The surface this minibinder covers is made largely of loops, flanked by parts of helices and a short stretch of strand. It belongs to a KTSC domain-containing protein from Flavobacteriaceae.

Target sequence: MKKMLFVLVLVGFVSCNSQNCETLPATYTSYSQAVSKITNATFNFTDSVNTSTSSWITNADFYSCDGTQGYLVLKTTKKNYLFKNVPKQVWHNFKAASSFGKFYNNYIRGKYQLVL

Starting binder, 69 residues: NSEEFFSPEFLEKVRKAIEKYERFRKELLEAYKKNPTDKKELELTLEMALDAFKGRLHYLIKEQKEKLQ

Here is the predicted structure of the unmutated complex.
Amino acid sequence: MKKMLFVLVLVGFVSCNSQNCETLPATYTSYSQAVSKITNATFNFTDSVNTSTSSWITNADFYSCDGTQGYLVLKTTKKNYLFKNVPKQVWHNFKAASSFGKFYNNYIRGKYQLVL
Amino acid sequence: NSEEFFSPEFLEKVRKAIEKYERFRKELLEAYKKNPTDKKELELTLEMALDAFKGRLHYLIKEQKEKLQ
């Protein structure tokens, strides 16, 4: 009688049904669609910074497909702001800023706004 | 010097920013009127467009101040 030891290999398959960041559209039909597609896509570089020292910026997230520039999502006490084509160096400088609010107003505001 | 600050180049940038915002807002409202969809999304889109316009003006003013320092 032949005894076969069956080794059960647990292969955890993580079913990723998110969109590859390279397939994201150049334009969006709504801001809600844009946030959903960006935050659910798979990016090569993602990063966040705790902005609890700011009186009005509650969180900031950066999403880059090519590692040179990306989307920025600023969460605030009033609403979320969405930016595109933000250089990775601008993101790094924002994270290191002594004032997130001053840095935003000086270097981000009006320059990278995502407009439909 | 107000003549240097309100240069023809600066005023043209401001005019273009105003025109772009007004055209977008008008076209968005006309599209909604013809095909009403999610009113909350319309209101968000209008608010974000206004914020982008205010941001563009802020940047233009900052840029002009720096040129004259």

Every structure and outcome here is computed, so gains and losses are predictions, not measured affinities. Each design makes one substitution in the best design so far and is compared with it.

## Design 1: E41R

Replacing glutamate with arginine at position 41, in the binder's second helix, gives a predicted loss. The charge is reversed, but neither the start nor the variant can be placed reliably on the target, so contacts cannot explain the result.

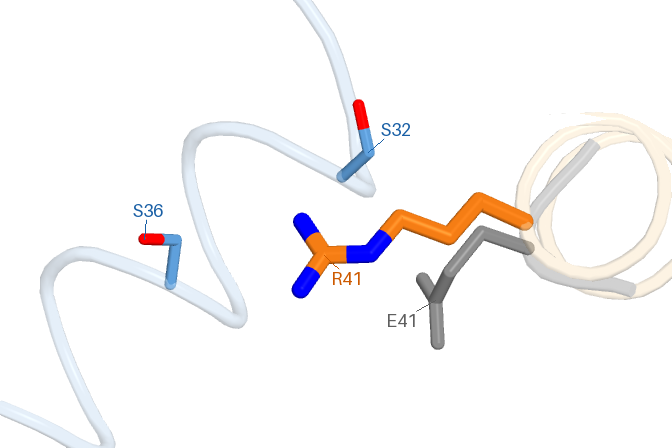
E41R near target S32 and S36, with the old binder laid onto the new pose, the old side chain in gray, the new one in orange and target residues in blue. In every panel, a dashed line is a polar contact in that particular model; the discussion ignores those that don't recur across predictions.

## Design 2: T45E

T45E, one turn along the same helix, is a predicted loss. A short polar side chain becomes longer and negatively charged, and the binder's placement stays uncertain.

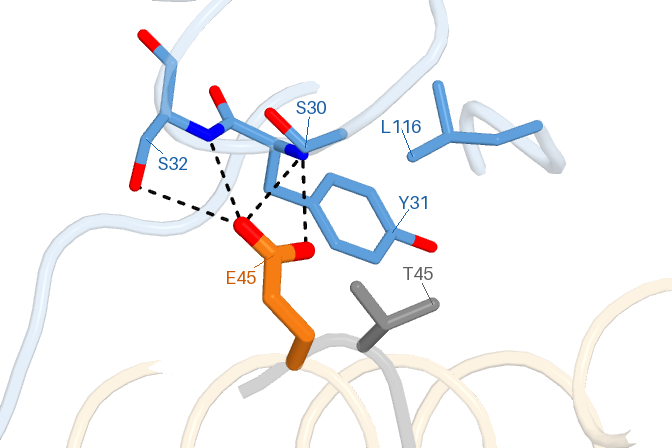
T45E with target S30, Y31, S32 and L116.

## Design 3: E41L

With E41L, the outcome is a predicted loss. Leucine offers a hydrophobic surface in place of a carboxylate, but there is no dependable pose from which to read its effect.

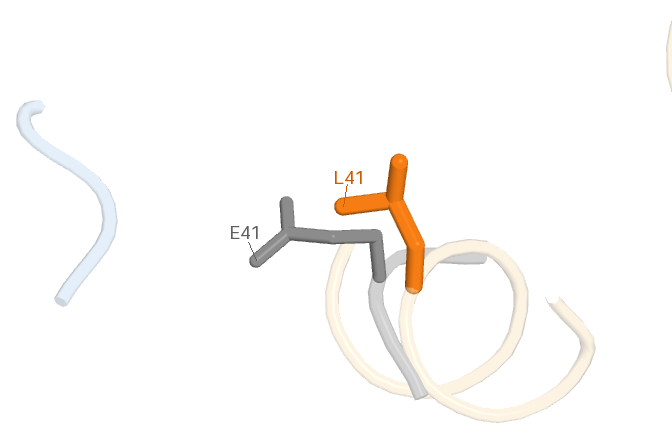
E41L, with the old binder laid onto the new pose and no target residue near enough to draw.

## Design 4: H58K

H58K, farther along the second helix, brings a predicted loss. The histidine ring gives way to a flexible, positive side chain, and how either version meets the target is unresolved.

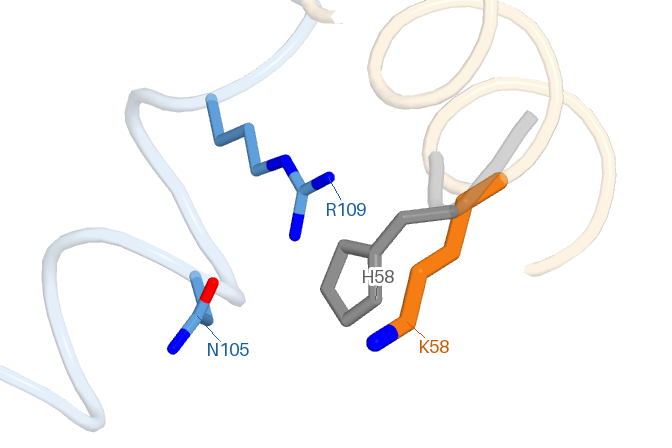
H58K beside target N105 and R109.

## Design 5: G55W

The second-helix substitution G55W leads to a predicted loss. Replacing glycine often steadies a helix, yet adding this bulky ring produces no well-defined complex.

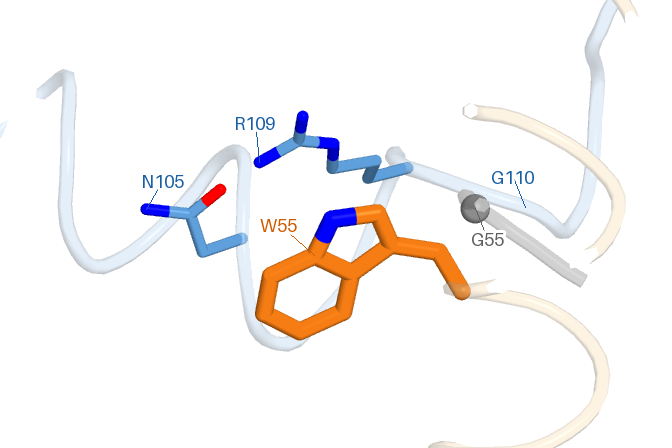
G55W with target N105, R109 and G110.

## Design 6: T45Q

T45Q puts a neutral amide at position 45, for a predicted loss. As with glutamate here, the pose is too uncertain to supply a reason. The start remains the best design so far.

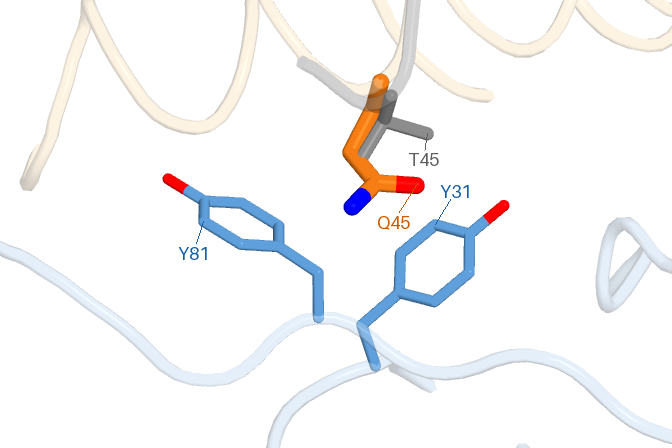
T45Q near target Y31 and Y81, with the old binder overlaid on the new pose.

## Design 7: A52Q

A52Q, in the middle of the second helix, yields a large predicted gain. The binder now has a well-defined placement, in which Q52 lies against target Q113, L114 and L116 and hydrogen-bonds to the backbone of L114.

Loops often leave backbone groups free to pair. Glutamine has the reach and the polar tip to meet them, both of which alanine lacks, and this plausibly anchors the helix. A52Q is carried forward.

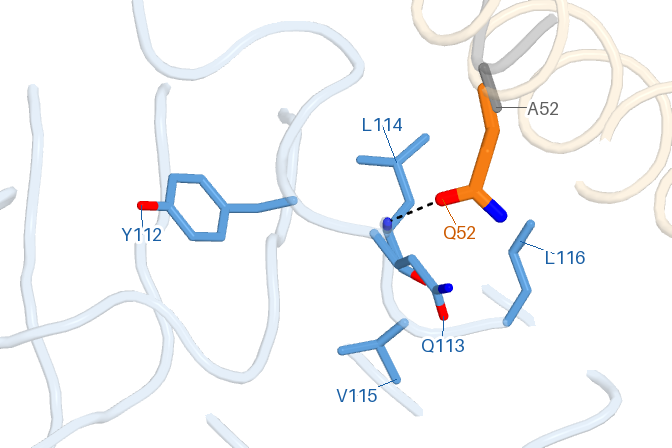
A52Q against the target segment from Y112 to L116.

## Design 8: Q52M

Changing that glutamine to methionine, Q52M, causes a large predicted loss. Where Q52 touched the target's C-terminal segment and bonded to its L114 backbone, M52 leaves the binder without a reliable pose. Methionine is similar in length but has no amide, which suggests that filling the space is not enough and that the hydrogen bond matters.

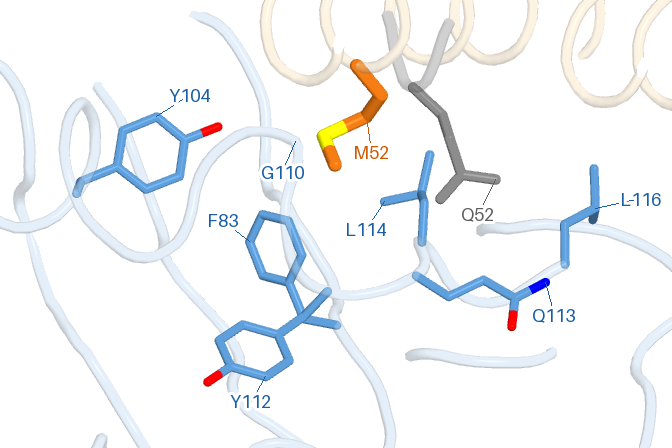
Q52M among target residues including Y112, Q113, L114 and L116.

## Design 9: L28I

In the binder's first helix, L28I results in a predicted loss. L28 only grazes target T29, and I28 keeps no consistent target contact, although binder F24 picks up one with target Q113. Isoleucine branches closer to the backbone and may fit the helix less well, but these small contact changes do not settle the cause.

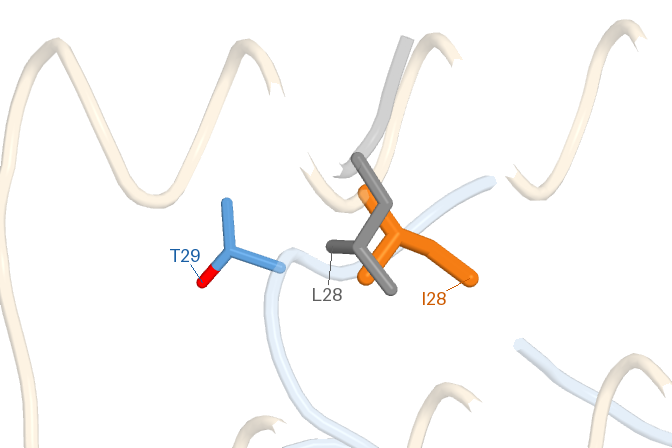
L28I beside target T29.

## Design 10: E41W

A large predicted loss follows from E41W. In the best design so far, E41 nestles against target S30 and S32, hydrogen-bonding to these serines and to the backbone of Y31 and S32. With tryptophan, the placement becomes uncertain.

Target Y31 and S32 begin a helix, where exposed backbone NH groups welcome a carboxylate. An indole ring cannot cap a helix this way, which probably accounts for the loss.

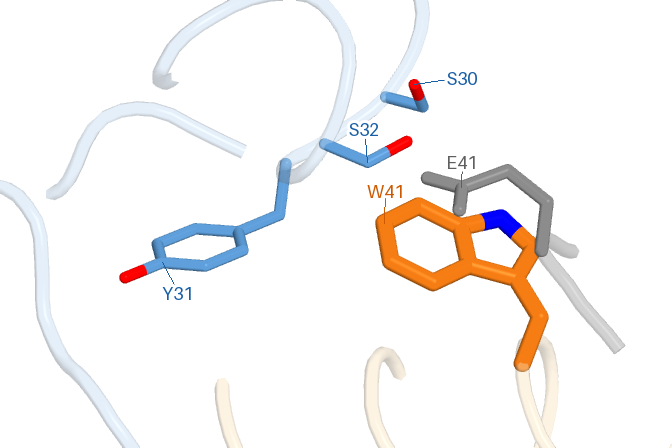
E41W with target S30, Y31 and S32.

## Design 11: D51W

D51W, in the second helix, produces a large predicted loss. D51 forms a salt bridge with target K79 and both touches and hydrogen-bonds to Y81. W51 rests against target Y81 and Y104, while binder L44 gains contact with target K79. The added nonpolar contact apparently cannot repay the missing charge pair and hydrogen bond.

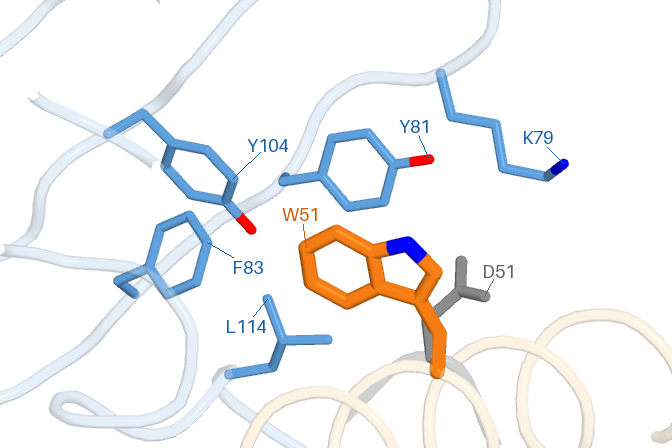
D51W among target residues including K79, Y81 and Y104.

## Design 12: F24K

F24K, in the first helix, gives a predicted gain. F24 leans on target L116, and K24 keeps that contact while adding a hydrogen bond to its backbone. Lysine seems suited to this last residue of the target chain, offering a hydrocarbon stem to the leucine and an amine to a backbone oxygen.

Elsewhere, binder L28 and A31 settle against target T29 and binder T45 against target S30, while binder D51 loses its hydrogen bond to target Y81. The benefit may therefore be spread across the interface. F24K is carried forward with A52Q.

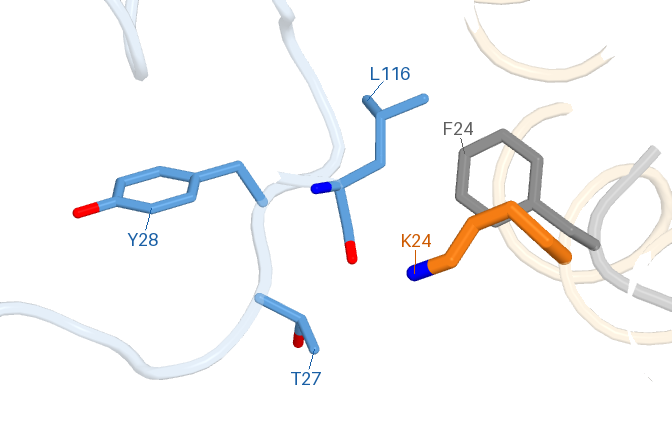
F24K with target T27, Y28 and L116.

## Design 13: D51W

Made with K24 in place, D51W is again a large predicted loss. This time D51 holds only its salt bridge to target K79, and the tryptophan variant has no trustworthy placement. Since the bond to target Y81 is already absent, the lost charge pair, the added bulk or both are the likelier causes.

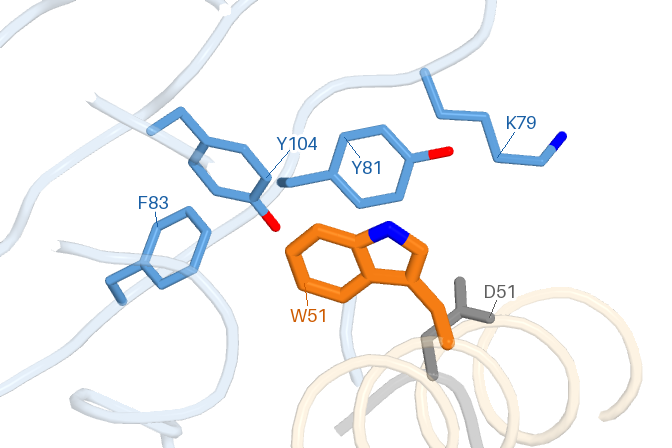
D51W with target K79, Y81, F83 and Y104.

## Design 14: E41R

E41R, now in a binder carrying K24 and Q52, comes out as a large predicted loss. The hydrogen bonds from E41 to target S30, Y31 and S32 give way to an unresolved pose. Arginine is positive and donates hydrogen bonds, so it is probably a poor partner for the start of a helix, which calls for an acceptor.

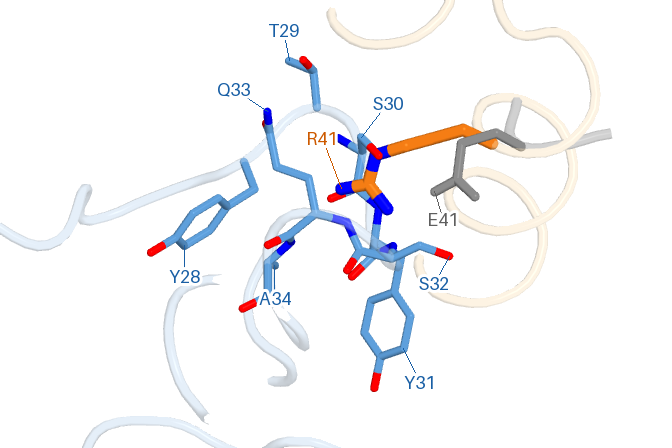
E41R near target Y28 through A34, with the variant laid onto the earlier design's pose.

## Design 15: Y59D

Late in the second helix, Y59D registers a predicted loss. Y59 lies over target G110 and K111, whereas D59 forms a salt bridge with K111, and the binder shifts.

Binder K24 trades its packing against target L116 for V115, and binder E41 and L44 gain contact with target Y31 and Y81, respectively. Binder L28 and A31 leave target T29. The new salt bridge seems not to compensate for the lost ring and the rearrangement.

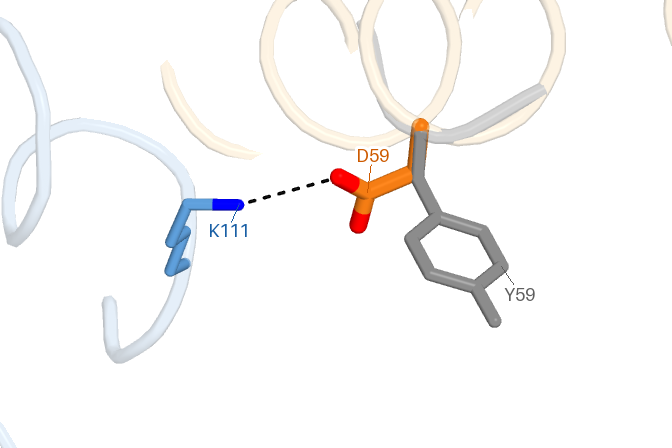
Y59D beside target K111, with the old binder overlaid on the new pose.

## Design 16: Y59E

For Y59E, the predicted loss is large. E59 still touches target G110 and K111 but makes no salt bridge. Binder M48 gains contact with target L82 and L116, and binder D51 with target Y81. Meanwhile, binder L28 and A31 part from target T29, and binder T45 no longer rests against target Y31.

Both acidic substitutions disturb distant contacts, suggesting that the broad tyrosine ring helps seat the whole binder.

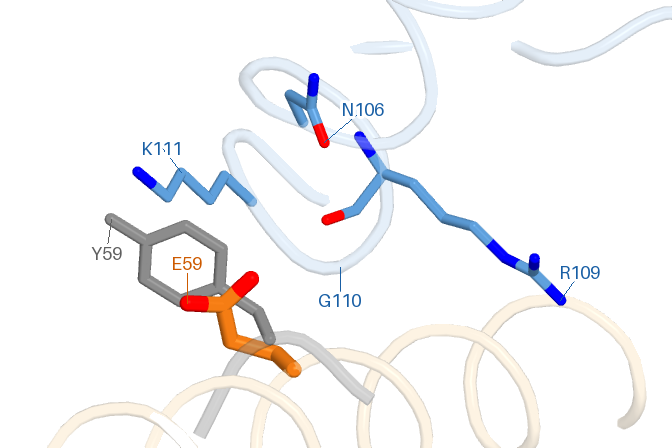
Y59E with target N106, R109, G110 and K111.

## Design 17: E41G

Removing the side chain with E41G brings a large predicted loss. Glycine has no carboxylate to bond with target S30, Y31 and S32, and the complex is no longer well defined. Crowding alone might have explained tryptophan and arginine, but a loss with the smallest residue points to a need for glutamate's own interactions.

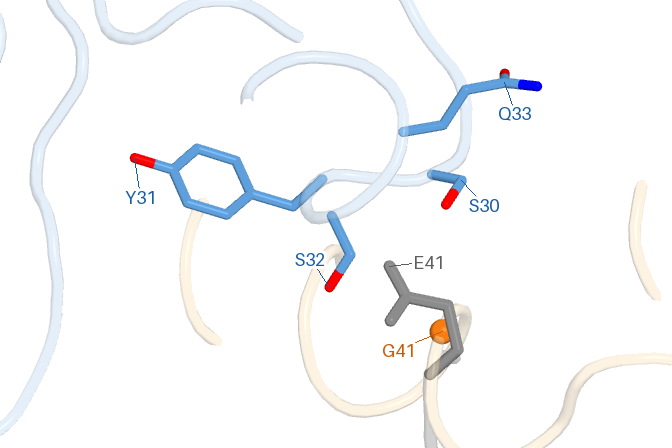
E41G near target S30 through Q33, with the variant laid onto the earlier design's pose.

## What the target wants from a binder

The best design overall is design 12, which carries A52Q and F24K and shows a large predicted gain over the start, with a confidently modelled interface.

Final binder: NSEEFFSPEFLEKVRKAIEKYERKRKELLEAYKKNPTDKKELELTLEMALDQFKGRLHYLIKEQKEKLQ

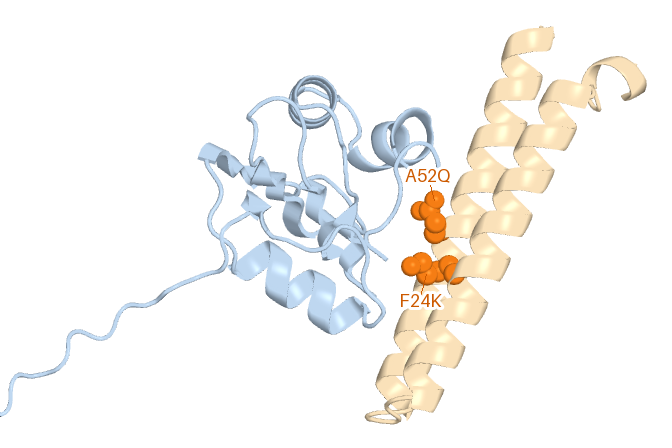
The final complex, with the target in pale blue, the binder in pale orange and the side chains that differ from the start as orange spheres.

The predictions favor side chains that reach the target's exposed backbone: glutamine at binder position 52 for target L114, lysine at 24 for target L116, and glutamate at 41 for the helix beginning at target Y31. They also favor aspartate at 51, paired with target K79, and tyrosine at 59, covering target G110 and K111. Leucine is preferred to isoleucine at 28, where it joins binder E27 and A31 around target T29.

Other modelled contacts complete the interface, though they are not varied in the settled pose. Binder T45 meets target S30 and Y31, and binder M48 sits among target Y31, K79 and Y81. Binder E47 pairs with target K79, and binder K20 bonds to target Q113. Binder R56, H58 and K62 bond to the backbone of target G110, N105 and N106, respectively.

The predictions argue against alanine or methionine at 52, against trading the carboxylate at 41 for a hydrophobic, positive or absent side chain, against tryptophan at 51, and against an acid in place of the ring at 59. On this surface, they favor well-placed hydrogen bonds, with the neighboring packing preserved, over added hydrophobic bulk.